# Fitting a minibinder to the aromatic face of EAF3

A tryptophan in a short helix is the landmark of this site on *Saccharomyces cerevisiae* chromatin modification-related protein EAF3. Another tryptophan, a tyrosine and a histidine lie nearby, with charged residues further out. The structures and binding outcomes discussed here are all computed, and none has been measured.

Target sequence: GHMVDLEQEFALGGRVLAFHGPLMYEAKILKIWDPSSKMYTSIPNDKPGGSSQATKEIKPQKLGEDESIPEEIINGKSFFIHYQGWKSSWDEWVGYDRIRAYNEENIAMKKRLANEAGSTGSAPATGGVKKPHRYR

Starting binder, 78 residues: MSEPREALAAFVAVYARNAGRYPEEYVRRAEATKGSFVRKARRLGLDDLEELLARIEDGTASEEDREEFIDRFEEAQQ

Structure prediction before any mutation:
């Protein structure tokens, strides 16, 4: 029931579980949007021209012209996430409704949801369960 | 099956006419992801994927339509 320590559990570079459709997947937070300042912070990237450790500071940035945050979530704290093991083309902005802390409770939920979907989702078994001979 | 393909398949399964078989929270979460697909399809100029998604949503998509959505969307993310 409580607002979990959101600032603590949803930090830059932090591991989270995120909903993509009905299921949850491990993800990493790359950017955090602050709706009050209309700026975001991001994990420092590699230095474009050299190997300086001093360039690894976190500074607020405005959205670029090619960047947009969905209207549904832009008025709240939002997170640009990378799904671990997925190509970066899947990276996307999500709100609190899709993100959960990476803890034992939510990992168990991820497993339960996946198991339940497997029992009702695609036809993983022989597909023969619904054989044509029932056709009338 | 890769995780991204699994995610696509799970979304389609819940979003298709099986909503009555899934808990309400599953359906709500799938609907929350629909916007992601629509925005990506528009950004990629794939209007026919939006049409396929609409057929999935209203229950008129065939199994072939569903598989095509999954294949095409996964390919577009390469």
């Amino acid at each position: 029931g409580h607002m979990v320590d959101l600032e603590q559990e949803f930090a830059l570079g932090g591991r989270v579980l995120a909903f993509h459709g009905p299921l949850m997947y491990e993800a990493k937070i790359l950017k955090i949007w602050d709706p009050s300042s209309k700026m975001y912070t991001s994990i420092p990237n590699d230095k474009p021209g050299g190997s300086s450790q001093a360039t690894k500071e976190i500074k607020p940035q405005k959205l670029g012209e090619d960047e947009s945050i969905p209207e549904e979530i832009i008025n709240g704290k939002s997170f640009f996430i990378h799904y671990q093991g997925w190509k970066s083309s899947w990276d996307e902005w999500v709100g609190y409704d899709r993100i959960r802390a990476y803890n034992e409770e939510n990992i168990a939920m991820k497993k339960r949801l996946a198991n339940e979907a497997g029992s009702t989702g695609s036809a993983p078994a022989t597909g023969g369960v619904k054989k044509p001979h029932r056709y009338r | 099956m890769s995780e991204p393909r699994e995610a696509l398949a799970a979304f389609v399964a819940v979003y298709a006419r099986n909503a009555g078989r899934y808990p309400e929270e599953y359906v709500r979460r799938a609907e929350a992801t629909k916007g992601s697909f629509v925005r990506k399809a528009r950004r990629l100029g794939l209007d026919d994927l939006e049409e396929l998604l609409a057929r999935i949503e209203d229950g008129t998509a065939s199994e072939e339509d569903r598989e095509e959505f999954i294949d095409r969307f996964e390919e577009a993310q390469q």

The landmark is target W90, which the binder approaches with helices 1 and 4. Helix 1 also lies across target Y25, W86, P22 and L23, while helix 2 runs from target E116 past H20 to E92 and R98. Each round edits the reference, meaning the best design so far. Edits always refer to binder positions.

## Helix 1 and target W86

Round 1 tries E3V, and predicted binding is reduced. The binder's glutamate, in helix 1, packs against target Y25 and W86 and hydrogen bonds to W86. Valine keeps the packing but has no polar group for the bond, which may explain the decline. The backbone of binder A7 also loses its hydrogen bond to target Y25.

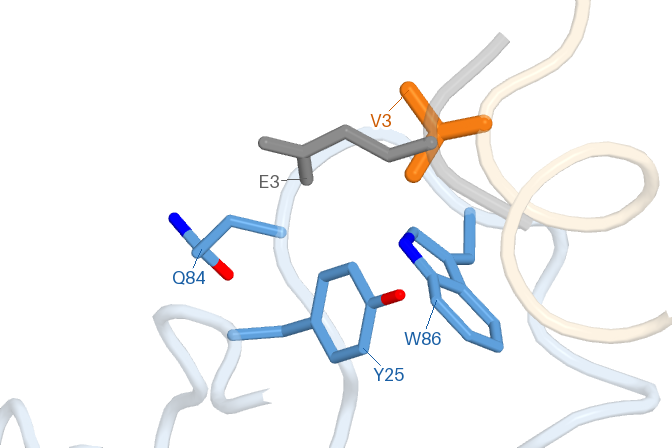
E3V beside target Y25, Q84 and W86, with the old side chain gray, the new one orange and target residues blue. Throughout, dashed lines are the polar contacts of just the one model drawn; the text goes by what most predictions agree on, which may be fewer bonds.

Round 2 combines E3V with S36N and is expected to be a much weaker binder. S36, in helix 2, hydrogen bonds to target E92 and R98, and the variant cannot be placed on the target with confidence. Since E3V alone costs less, asparagine probably adds to the damage, perhaps by being too long for the serine's spot.

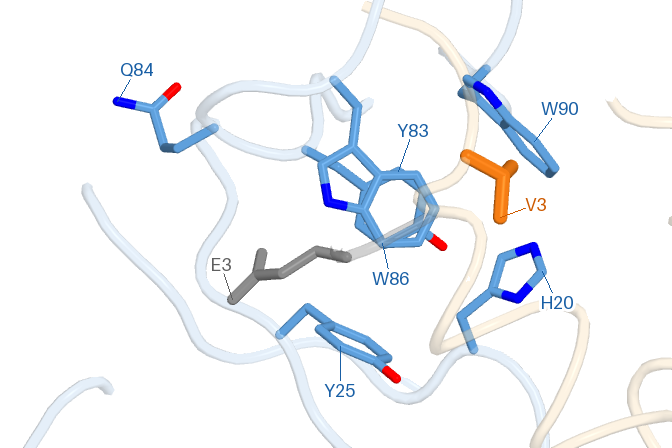
E3V near target Y25, W86 and W90, with the variant laid onto the earlier design's pose.

In round 3, E3P gives a poorer predicted binder. Proline still touches target W86 but gives up the hydrogen bond and the packing on Y25, and the bond from binder A7 disappears again. Like valine, it cannot replace glutamate's polar tip.

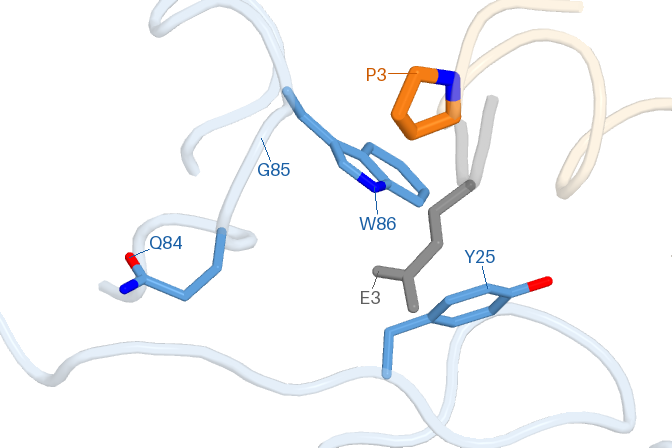
E3P with target Y25, Q84, G85 and W86.

## Helix 2, from target E116 to H20

Y26R, in round 4, is predicted to be deleterious. The binder's tyrosine lies against target P22 and L113 and hydrogen bonds to E116. Arginine keeps P22 and forms a salt bridge with E116, but it leaves L113 and the binder shifts. Charge pairing seems a poor trade for a ring on this nonpolar patch.

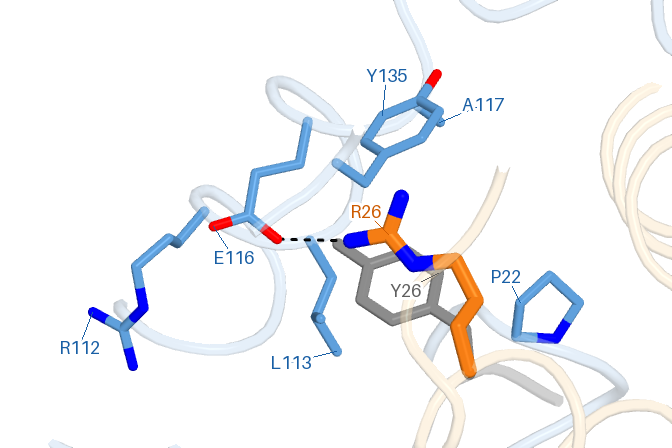
Y26R among target P22, R112, L113 and E116.

Round 5 brings E6Q together with F37Y, and predicted binding is improved. Position 6, in helix 1, only grazes target Y25 before and after. In helix 2, F37 packs on target H20, whereas Y37 also hydrogen bonds to it and reaches W90. Binder Y26 gains a bond to the backbone of target L113, while binder A7 loses its bond to Y25.

A ring tipped with a hydroxyl suits a histidine beside a tryptophan, so F37Y is the likelier contributor, although neither edit is tested alone. Both are carried forward in the new reference.

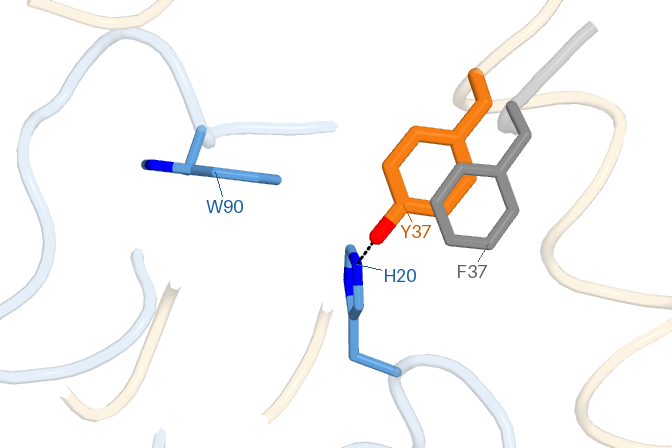
F37Y next to target H20 and W90.

## The target's aromatic cluster and its rim

Round 6 pairs A7F with T33Q, and the result is a far poorer predicted binder, with no reliable pose. In helix 1, A7 sits against target Y25 and W86. In helix 2, T33 packs on target H20 and G21 and hydrogen bonds to the G21 backbone. Both replacements are larger, so crowding at either place is plausible.

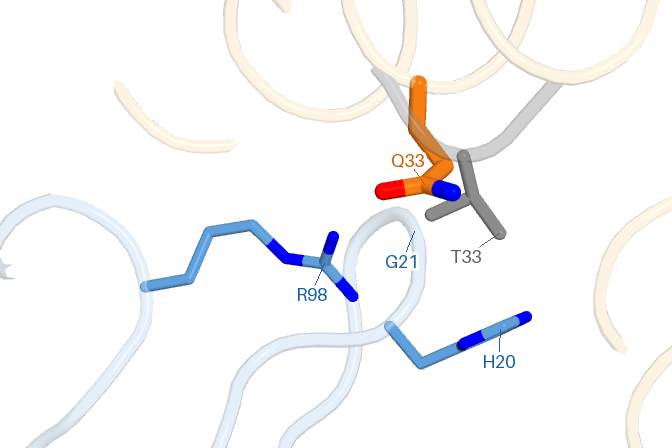
T33Q with target H20, G21 and R98.

With Q6Y and Q77R in round 7, predicted binding is sharply reduced. Q6 only brushes target Y25, and the tyrosine packs on L23. In helix 4, Q77 bonds to target S89 through both side chain and backbone and rests on W90, while arginine retains only the W90 contact. Losing the hold on S89 could matter, but the edits cannot be separated.

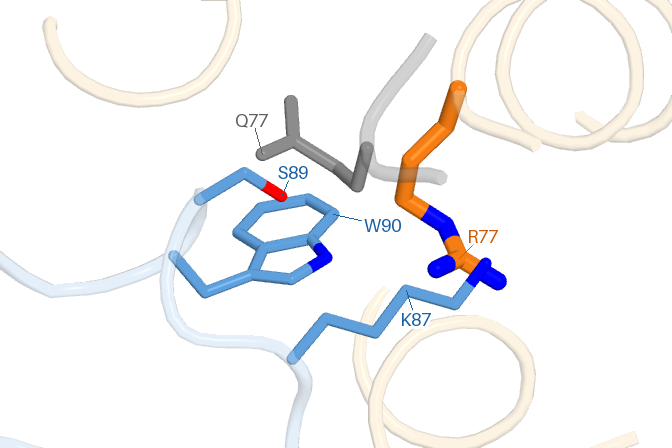
Q77R near target K87, S89 and W90.

Round 8, E3V plus S36V, is expected to bind much more weakly. V3 keeps only its packing on target W86. V36 cannot make the serine's hydrogen bonds to target E92 and R98, and makes only glancing contacts. Binder L8, F11 and Y26 also come away from target W90, G21 and P22, respectively. As with asparagine, the result suggests that serine's small hydroxyl side chain is hard to replace.

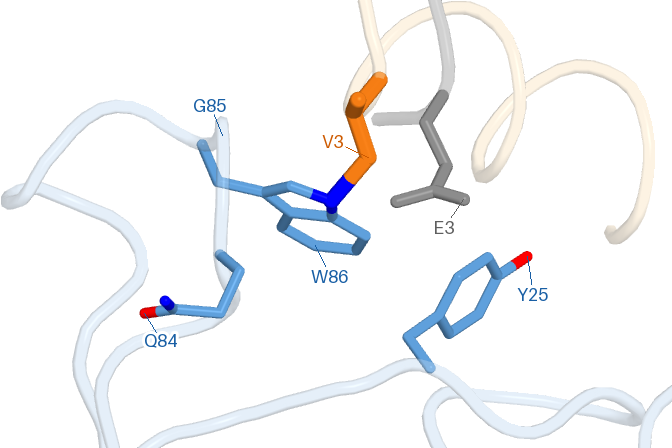
E3V alongside target Y25, Q84, G85 and W86.

The round 9 pair, A7R and T33Q, is predicted to be strongly deleterious. No dependable pose remains to show what replaces A7's packing on target Y25 and W86 or T33's bond to G21. Bulk may again be the problem, but T33Q is shared with round 6 and could account for both results.

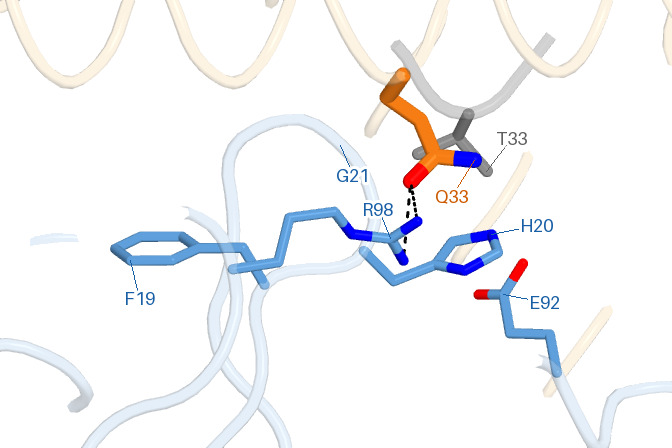
T33Q amid target F19, H20, G21, E92 and R98.

## Helix 4 at target S89, helix 2 at target L113

Round 10 makes Q77L alone, which is expected to be a stronger binder. Leucine loses glutamine's side-chain hydrogen bond to target S89 but keeps the backbone one, and it packs on both S89 and W90. Nonpolar cover beside the tryptophan appears to be worth more than the amide. This variant becomes the reference.

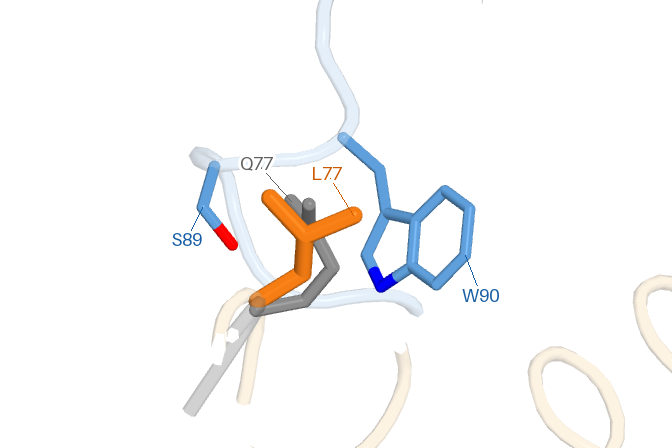
Q77L against target S89 and W90.

After Y26F in round 11, predicted binding is essentially unchanged. Phenylalanine stays on target P22 and L113 but loses the contact with A117 and the hydrogen bonds to E116 and the L113 backbone. Binder A7 picks up a contact with target H20. Taken with Y26R, this suggests that the ring matters more than the hydroxyl. The reference keeps tyrosine.

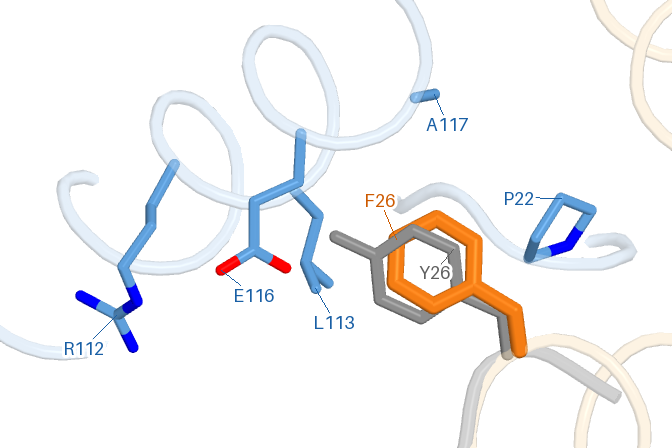
Y26F with target P22, L113, E116 and A117.

Round 12 tests L77P, a poorer predicted binder. Leucine's packing on target S89 and W90 and its backbone bond all vanish, leaving proline with no steady contact. The binder shifts, and its K40 trades a salt bridge with target E92 for hydrogen bonds to S89. Proline lacks leucine's reach and may also distort the end of helix 4.

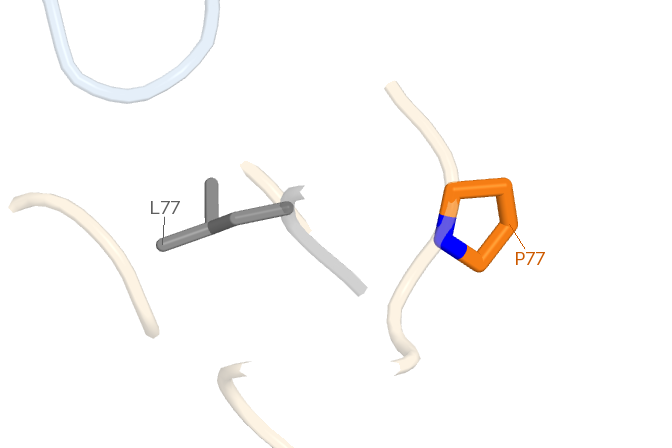
L77P, with the old binder laid onto the new pose and no target residue near enough to draw.

## Helices 1 and 2 and the loop between them

Predicted binding is reduced in round 13, which introduces E3L and R29H. Leucine touches target W86 but loses glutamate's hydrogen bond and its Y25 contact. In helix 2, histidine packs on target F19 as arginine does, and binder A30 gains a contact with target G21. The change at position 3 echoes the earlier nonpolar edits there, though R29H may contribute.

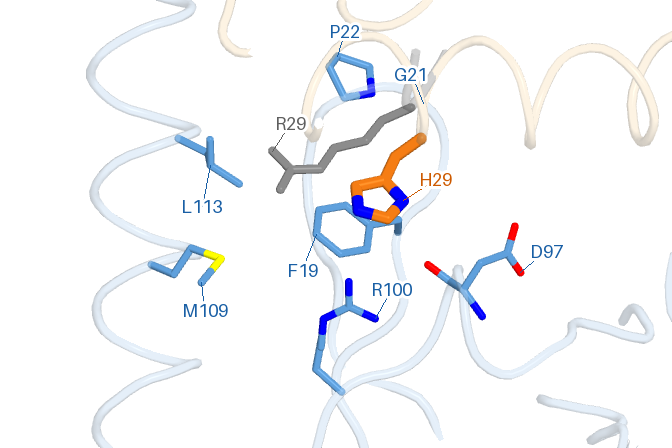
R29H near target F19, P22, D97 and R100.

L8R, in round 14, is expected to be a far weaker binder. Leucine packs on target W90 from helix 1, and with arginine the model settles on no trustworthy pose. A long, charged side chain is probably a poor fit in this nonpolar spot.

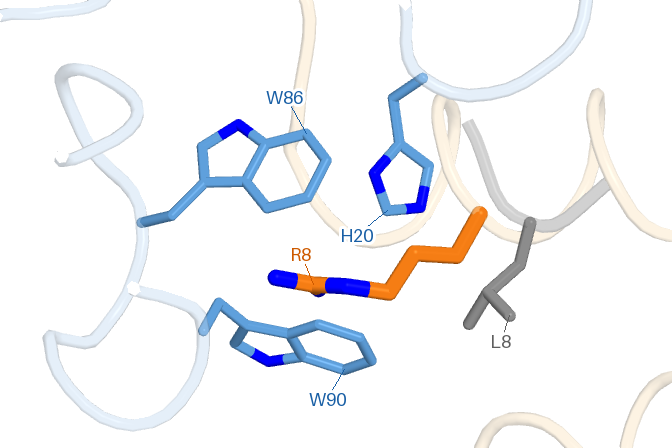
L8R facing target H20, W86 and W90.

Round 15 changes a binder loop residue with Y22S, and predicted binding is greatly reduced. The pose becomes uncertain even though the tyrosine only skims target A117, so its target contacts do not explain the result. The ring might support the binder's own loop and help position helix 2.

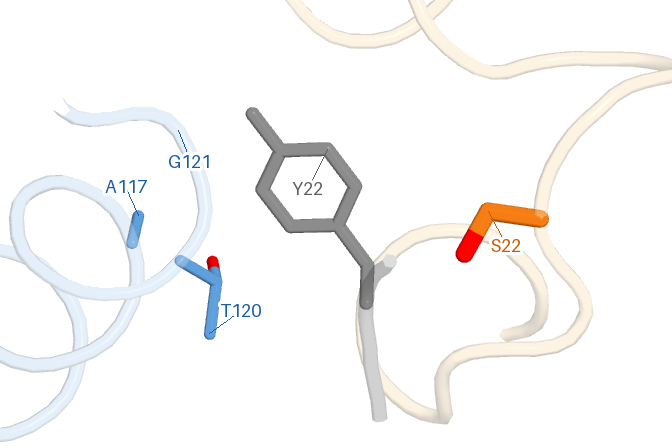
Y22S near target A117, T120 and G121, with the variant laid onto the earlier design's pose.

Together, P4L and R29F are predicted to be deleterious in round 16. In helix 1, leucine keeps proline's contacts with target W86 and W90. F29 keeps target F19 and adds D97, and binder F73 gains packing on W90. However, binder E3 stops packing on target W86, and binder K40 loses its salt bridge to E92. These indirect losses may outweigh the gains, with neither edit singled out.

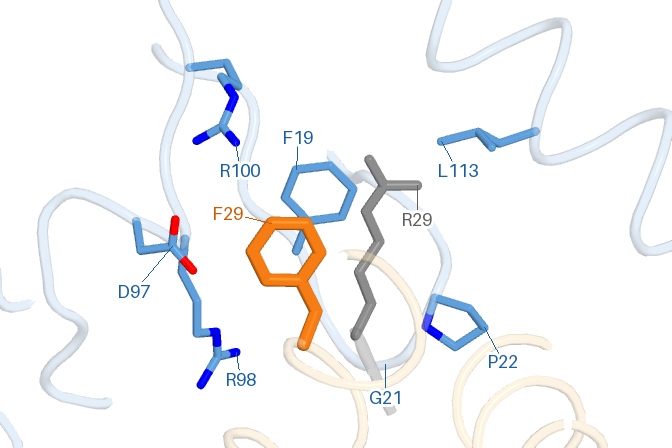
R29F among target F19, P22, D97 and R98.

Round 17 joins A7L to S36K and yields a much poorer predicted binder that has no convincing pose. Leucine adds bulk where alanine meets target Y25 and W86. Lysine replaces the serine bonded to target E92 and R98, and could crowd them or repel the arginine. Either edit might be responsible.

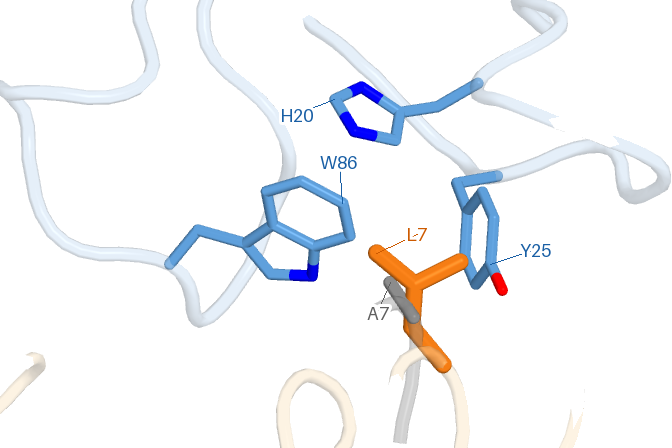
A7L beside target H20, Y25 and W86.

In round 18, Y37A is predicted to be highly deleterious. Alanine loses tyrosine's hydrogen bond to target H20 and its packing on H20 and W90, keeps no lasting contact, and the binder moves. This single edit points to the large side chain as an anchor, though it does not separate the ring's role from the hydroxyl's.

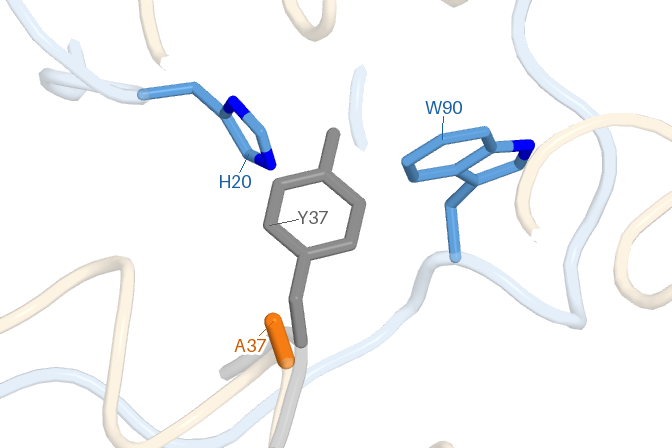
Y37A with target H20 and W90.

## The interface as a whole

The best design is the round 10 reference, carrying E6Q, F37Y and Q77L. It is a better predicted binder than the start, and its interface is modelled with confidence.

Its sequence: MSEPRQALAAFVAVYARNAGRYPEEYVRRAEATKGSYVRKARRLGLDDLEELLARIEDGTASEEDREEFIDRFEEALQ

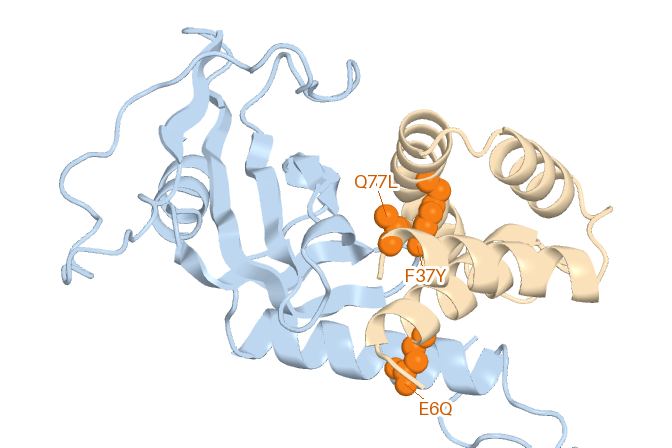
The whole complex, with the target pale blue, the binder pale orange and side chains that differ from the start as orange spheres.

The predictions favor surrounding target W90 with nonpolar and aromatic side chains: leucines at binder positions 8 and 77, and a tyrosine at 37 that also hydrogen bonds to target H20. They favor an aromatic ring at binder 26 over target P22 and L113, with the hydroxyl optional, and keeping the binder's loop residue Y22.

The preferred polar contacts are binder E3 to target W86, and binder S36 to target E92 and R98. Small residues at binder 7 and 33 also look safest, although positions 7, 33 and 36 are only ever edited alongside others.

On these predictions, avoid nonpolar replacements at binder 3, arginine at 8 or 26, proline at 77, and trimming the rings from 22 or 37. Be cautious about adding bulk at 7, 33 or 36, where the binder appears to fit the target closely already.